Engineer: The target is a glutaredoxin domain-containing protein from Caryophyllales.

Target sequence: MDTLRPLVDEKPVVIFSRNNSDPVSHSMKQLFTSYGANPVVYELNQLPNRQEVENALDQVAVQTPSVPAIFIGGNFIGGANDVIGLQVRGELVQKLIDARAIWFWNRNQ

Starting binder: SERERERAAFKATVRELFASAEDEGKDVPADVRQAAKEQIMALLMSPEERLAAFRRFKEHAERYNPRRADSFRRAEEYYERN

Predicted starting complex, target first:
């Protein structure tokens, strides 16, 4: 867990992907970008501490997670399925606002 | 037609995501789930079309969970500006 902290706190939306070719991770990046967020994507293939990060992700996920692994506001959300669940329940935009991933109040006063 | 291909690819992405997440929100009425999908699909459309889709989703979702009305209002205000 402590291995993840500096990575997941860097940006309001953080996506861990296996590599730059993973279509689900690309879809999640496109989704958050379309909402107006600016997600950071960490490709596990290119991390110098890949094994430590993968071990930490396995510990955060109660079940064996596939990529992508998604954090919003420093909190583990889960994979693509979990994000869709938030959307269906009407919770995704609010989580993005709470994490300051998207910002709309009084910016142009 | 590059914009057309990009839009089609995004819509296919959304369909795939919702299909793979079939169990998520299964306790949510089907019309609410459909409106949530349409809201995402509208993100690459004109501001007017996008806002209409978010208002439709808000209308359906408020019947399901009226205590979230303030959250939907804040999201609507965001998309009116952007």
């Amino acid at each position: 867990m402590d291995t993840l902290r500096p990575l997941v706190d860097e940006k309001p939306v953080v996506i861990f992907s296996r590599n730059n070719s993973d279509p689900v991770s690309h879809s999640m990046k496109q989704l958050f970008t379309s909402y107006g967020a600016n997600p950071v994507v960490y490709e596990l293939n290119q991390l110098p501490n890949r094994q430590e990060v993968e071990n930490a992700l396995d510990q955060v996920a109660v079940q064996t997670p596939s990529v992508p692994a998604i954090f919003i506001g420093g909190n583990f959300i889960g994979g693509a399925n979990d994000v869709i669940g938030l959307q269906v329940r009407g919770e995704l935009v609010q989580k993005l606002i709470d994490a300051r991933a998207i910002w709309f109040w009084n910016r142009n006063q | 037609s590059e914009r057309e291909r990009e839009r089609a690819a995004f819509k296919a992405t959304v369909r795939e995501l919702f299909a793979s997440a079939e169990d998520e929100g299964k306790d949510v009425p089907a019309d609410v789930r459909q409106a949530a999908k349409e809201q995402i699909m509208a993100l690459l459309m004109s501001p007017e079309e996008r806002l209409a889709a978010f208002r439709r989703f808000k209308e359906h979702a408020e019947r399901y969970n009226p205590r979230r009305a303030d959250s939907f209002r804040r999201a609507e205000e965001y998309y009116e500006r952007n």

Analyst: All structures and binding effects here are model predictions, not experimental findings.

Engineer: The first candidate changes the binder's F to I at position 10, F to W at 57 and A to I at 75. What happens?

Analyst: Originally, F10 rests on target Q30 and S34, F57 on target G90, and A75 on target V93. The result is a large predicted loss. The binder shifts, I10 moves to target H26 and S27, and I75 adds target Y35 and F104. Extra bulk at 57 or 75 may displace the binder, but the effects cannot be separated.

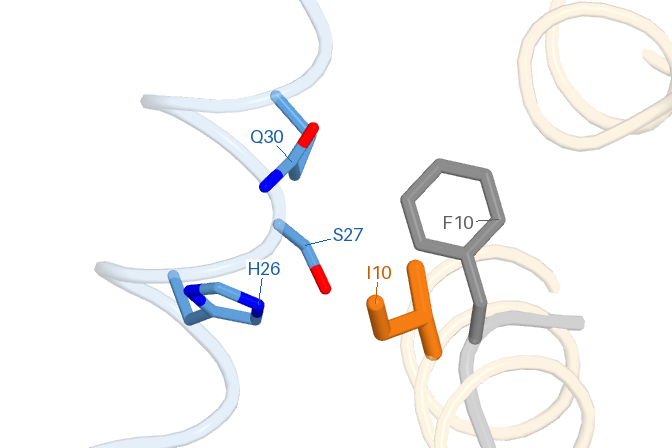
F to I at position 10 near target H26, S27 and Q30, with the old side chain gray, the new orange and target residues blue. Each close-up shows one of several predicted models, with close polar atoms joined by dashes; the text counts only contacts that most of the models share.

Engineer: What about R to I at position 33, L to Y at 43 and R to Q at 68?

Analyst: R33 touches target V88, L43 meets target S34 and Y35, and R68 hydrogen-bonds to the backbone of target R89. The predicted effect is strongly negative. No reliable arrangement emerges, so crowding by the larger tyrosine is only a guess.

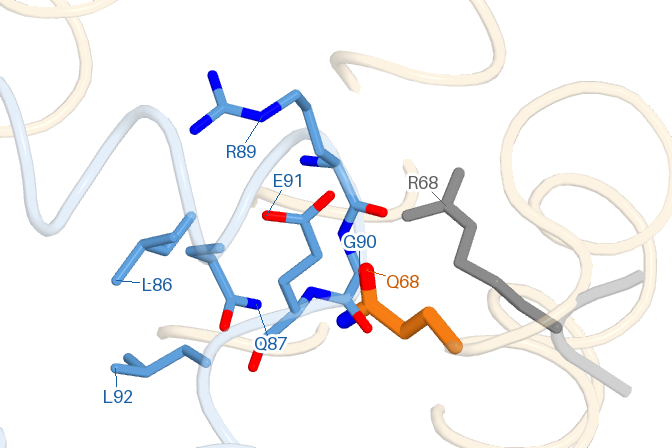
R to Q at position 68, beside target R89, G90 and E91.

Engineer: And I to H at position 40 alone?

Analyst: I40, on helix 2, lies against target L31, Y35 and Q87. Histidine brings a large predicted loss and leaves the binder's placement uncertain. A polar ring probably suits this mostly hydrophobic patch poorly.

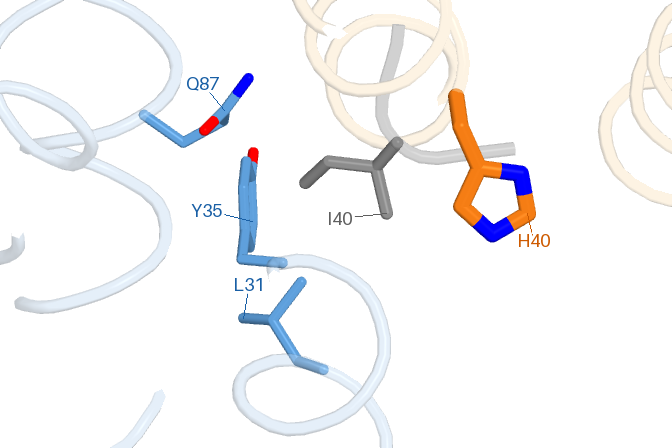
I to H at position 40, with target L31, Y35 and Q87.

Engineer: Still from the start, how about F to D at position 18, Y to Q at 78 and Y to F at 79?

Analyst: F18 covers target I84 and V88. Y78 hydrogen-bonds to the target's Y35 backbone and touches its I102 and F104, while Y79 meets target V93. This is a predicted gain, and the candidate becomes the parent for further substitutions. In a shifted pose, D18 has no stable partner, Q78 touches target Y35 and I102, and F79 lies on target S34 and Y35. Reseating helix 4 may outweigh losing the ring at 18, though no substitution is isolated.

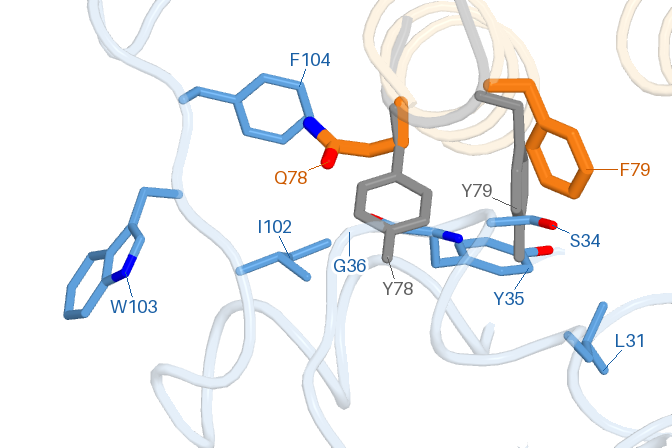
Y to Q at position 78 and Y to F at 79, near target S34, Y35 and I102.

Engineer: What follows from A to F at position 9, S to T at 20 and Q to Y at 78?

Analyst: A9 contacts target P23, S20 target N81, and Q78 target Y35 and I102. Together they give a large predicted loss. The binder moves and none of the new residues holds a contact, perhaps because the larger side chains do not fit the parent's arrangement.

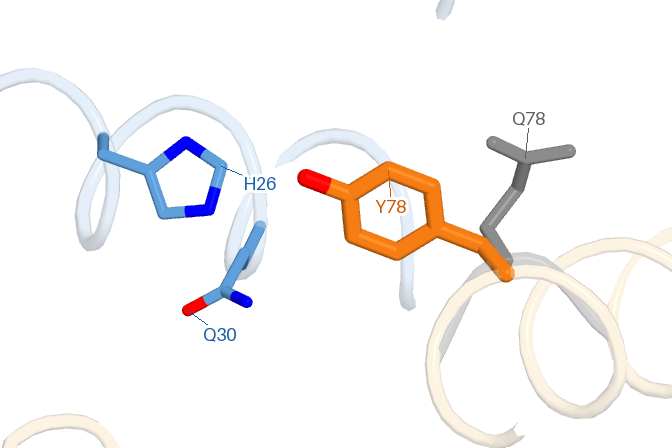
Q to Y at position 78, with target H26 and Q30.

Engineer: Take A to V at position 61, Q to N at 78 and R to A at 81.

Analyst: A61 grazes target V88, Q78 meets target Y35 and I102, and R81 leans on target W105. The predicted effect is sharply negative, with no dependable pose. Shortening two helix 4 side chains may remove support at that edge.

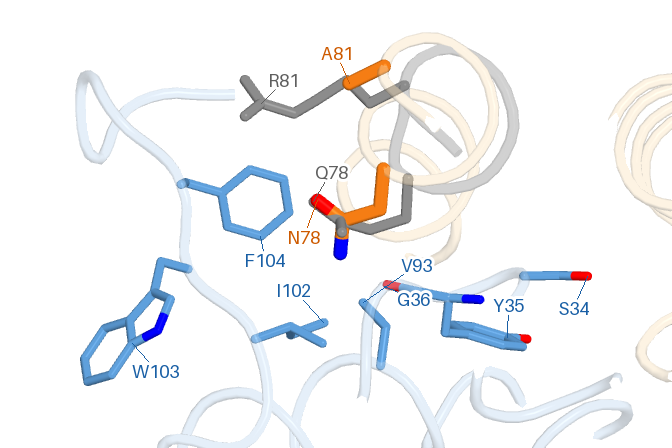
Q to N at position 78 and R to A at 81, near target Y35, I102 and F104.

Engineer: How does I to V at position 40 fare?

Analyst: In this parent, I40 touches target I84. The predicted effect is positive, making this the new parent. V40 keeps that contact, while binder F10 picks up target P23 and binder L44 target H26. Unlike histidine, valine stays hydrophobic, and its smaller size may let neighbors settle closer.

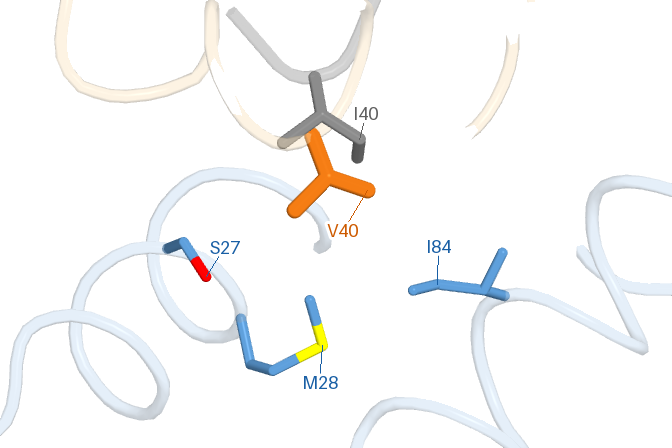
I to V at position 40, beside target S27, M28 and I84.

Engineer: What about Q to I at position 39 with L to V at 43?

Analyst: Q39 hydrogen-bonds to target Q87, and L43 sits against target S27, Q30 and L31. The pair yields a predicted loss. V43 keeps the same partners, but I39 only brushes target L31 and Q87. The missing hydrogen bond could be responsible, as could two beta-branched residues, which favor helices less.

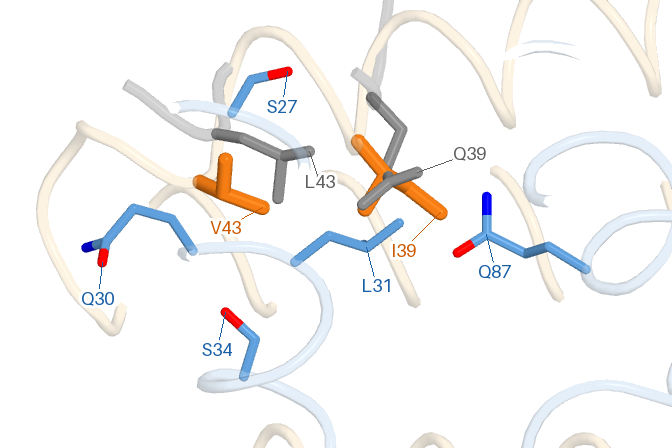
Q to I at position 39 and L to V at 43, near target Q30, L31 and Q87.

Engineer: And F to Y at position 79?

Analyst: F79 lies on the target's S34 and Y35, sharing a backbone hydrogen bond with that serine. The predicted loss is large. Y79 still touches both and hydrogen-bonds to target S34, but the backbone-to-backbone bond is gone and binder V40 leaves target I84. Accommodating the hydroxyl seems to disturb the wider fit.

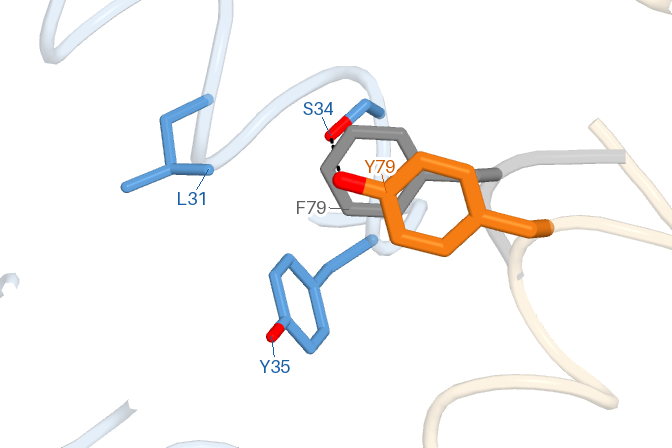
F to Y at position 79, with target L31, S34 and Y35.

Engineer: Consider F to Q at position 10, R to W at 68 and Q to L at 78.

Analyst: F10 covers target P23, V24 and S27, R68 forms a salt bridge with target E91, and Q78 touches target Y35 and F104. A large predicted loss follows. Q10 makes no lasting contact, W68 trades the salt bridge for a hydrogen bond to target R89's backbone, and L78 retains only target Y35. Losing both aromatic packing and a charge pair plausibly contributes.

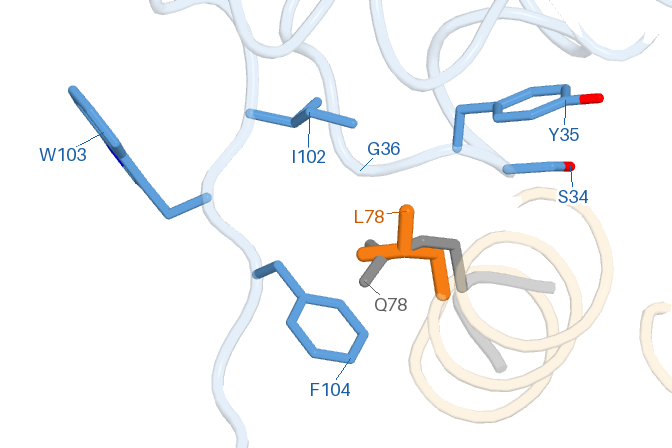
Q to L at position 78, near target Y35, I102 and F104.

Engineer: What does Q to Y at position 78 do by itself?

Analyst: Q78 again starts against target Y35 and F104, and the predicted effect is negative. Y78 reaches the target's Y35, I102 and W105 and hydrogen-bonds to its W103 backbone. These richer contacts do not explain the result, although binder F10 does lose target S27.

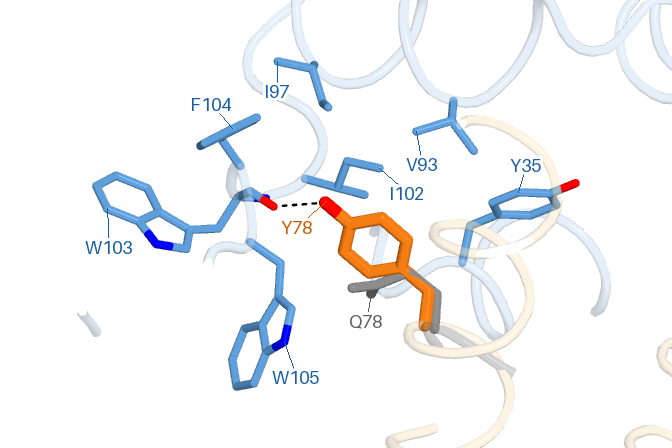
Q to Y at position 78, among target Y35, I102, W103 and W105.

Engineer: How about R to E at position 50?

Analyst: R50, on helix 3, rests against target Q30. Reversing the charge causes a large predicted loss. E50 hydrogen-bonds to target S34, while binder L44 loses target H26 and S27, so the new bond may come at the expense of nearby packing.

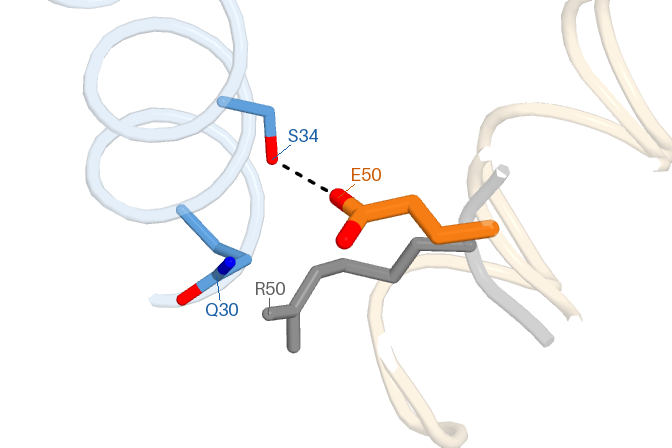
R to E at position 50, with target Q30 and S34.

Engineer: And F to E at position 72?

Analyst: F72, on helix 4, lies over target V88 and G90. The predicted effect is strongly negative, and no trustworthy placement remains. Glycine leaves backbone exposed for a flat ring to cover, and burying a carboxylate there is probably costly.

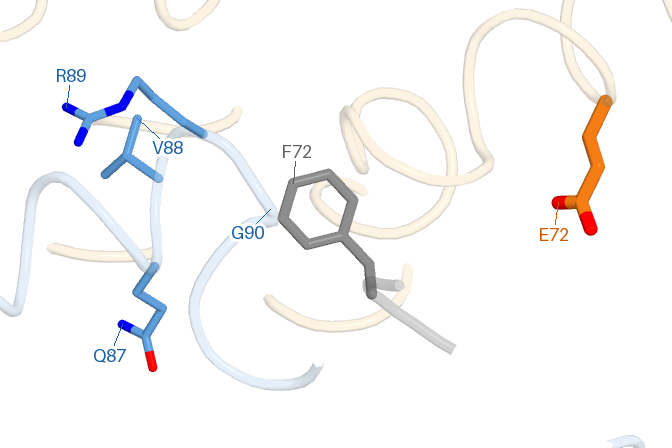
F to E at position 72, beside target V88, R89 and G90.

Engineer: What comes of D to F at position 18 with G to I at 25?

Analyst: D18 has a backbone hydrogen bond with target N81, and G25 has no consistent partner. This is a large predicted gain, and the candidate becomes the parent. The pose shifts, with F18 on target I84 and V88, and I25 also on that valine. The two helix 1 residues likely shield this hydrophobic patch together, though their shares are unknown. The earlier gain with D18 may have come despite the aspartate.

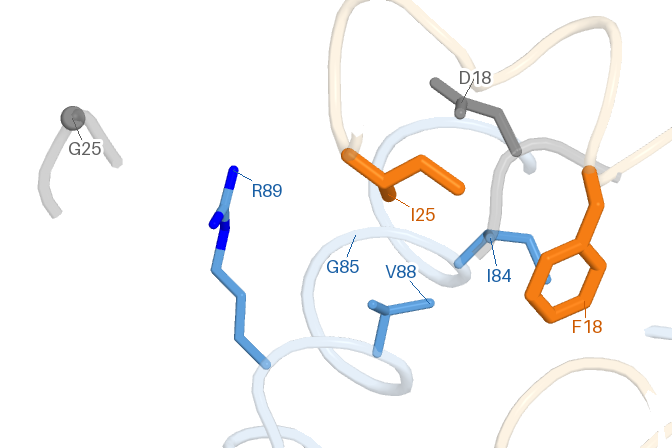
D to F at position 18 and G to I at 25, near target I84 and V88.

Engineer: What about I to G at position 25, V to I at 28 and R to F at 68?

Analyst: I25 touches target V88, V28 meets target V88 and R89, and R68 pairs with target E91. The predicted loss is large, with no well-defined complex. Removing hydrophobic cover and a salt bridge together is a possible cause.

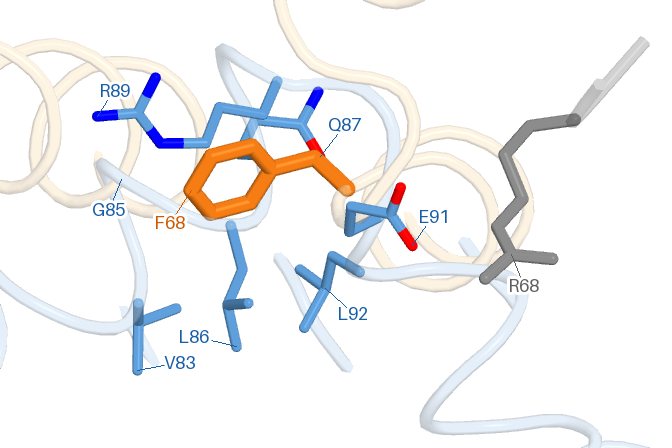
R to F at position 68, near target R89, E91 and L92.

Engineer: And A to L at position 21, Q to M at 39 and F to M at 72?

Analyst: A21 contacts target N81 and I84, Q39 hydrogen-bonds to target Q87, and F72 covers target G90. The predicted effect is roughly neutral, so the parent stays. L21 keeps alanine's partners, M39 moves onto target L31 and Y35, and M72 just skims target V93. New hydrophobic packing may offset what is given up.

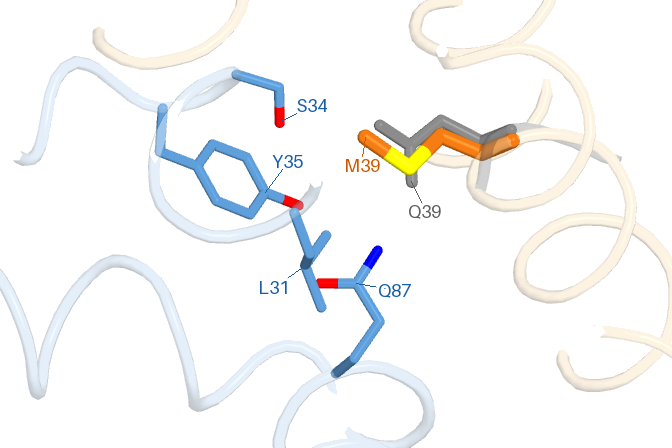
Q to M at position 39, with target L31, Y35 and Q87.

Engineer: Which candidate is best overall?

Analyst: The one that introduces F18 and I25 together, a large predicted gain over the start, with a confidently modelled interface. It carries G to I at position 25, I to V at 40, Y to Q at 78 and Y to F at 79, while position 18 is back to its original phenylalanine.

Final binder: SERERERAAFKATVRELFASAEDEIKDVPADVRQAAKEQVMALLMSPEERLAAFRRFKEHAERYNPRRADSFRRAEEQFERN

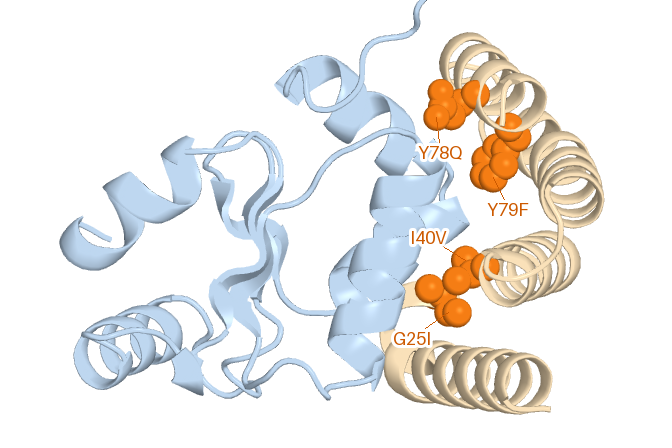
The final complex, with the target pale blue, the binder pale orange and side chains that differ from the start as orange spheres.

Engineer: What does this target want from a binder?

Analyst: The predictions favor hydrophobic cover over target I84 and V88, supplied by binder F18, I25 and V28, and a phenylalanine at 79 against target S34 and Y35. Single substitutions support F over Y at 79, Q over Y at 78, and F over E at 72, beside target G90. They also support a small hydrophobic residue at 40 and R over E at 50, though neither touches the target in the final pose.

Combined substitutions suggest, less firmly, keeping binder F10 and L43 around target Q30, binder Q39 for its hydrogen bond to target Q87, and binder R68 opposite target E91. The predictions argue against histidine at 40, glutamate at 50 or 72, and tyrosine at 78 or 79, even where the replacement offers a new hydrogen bond.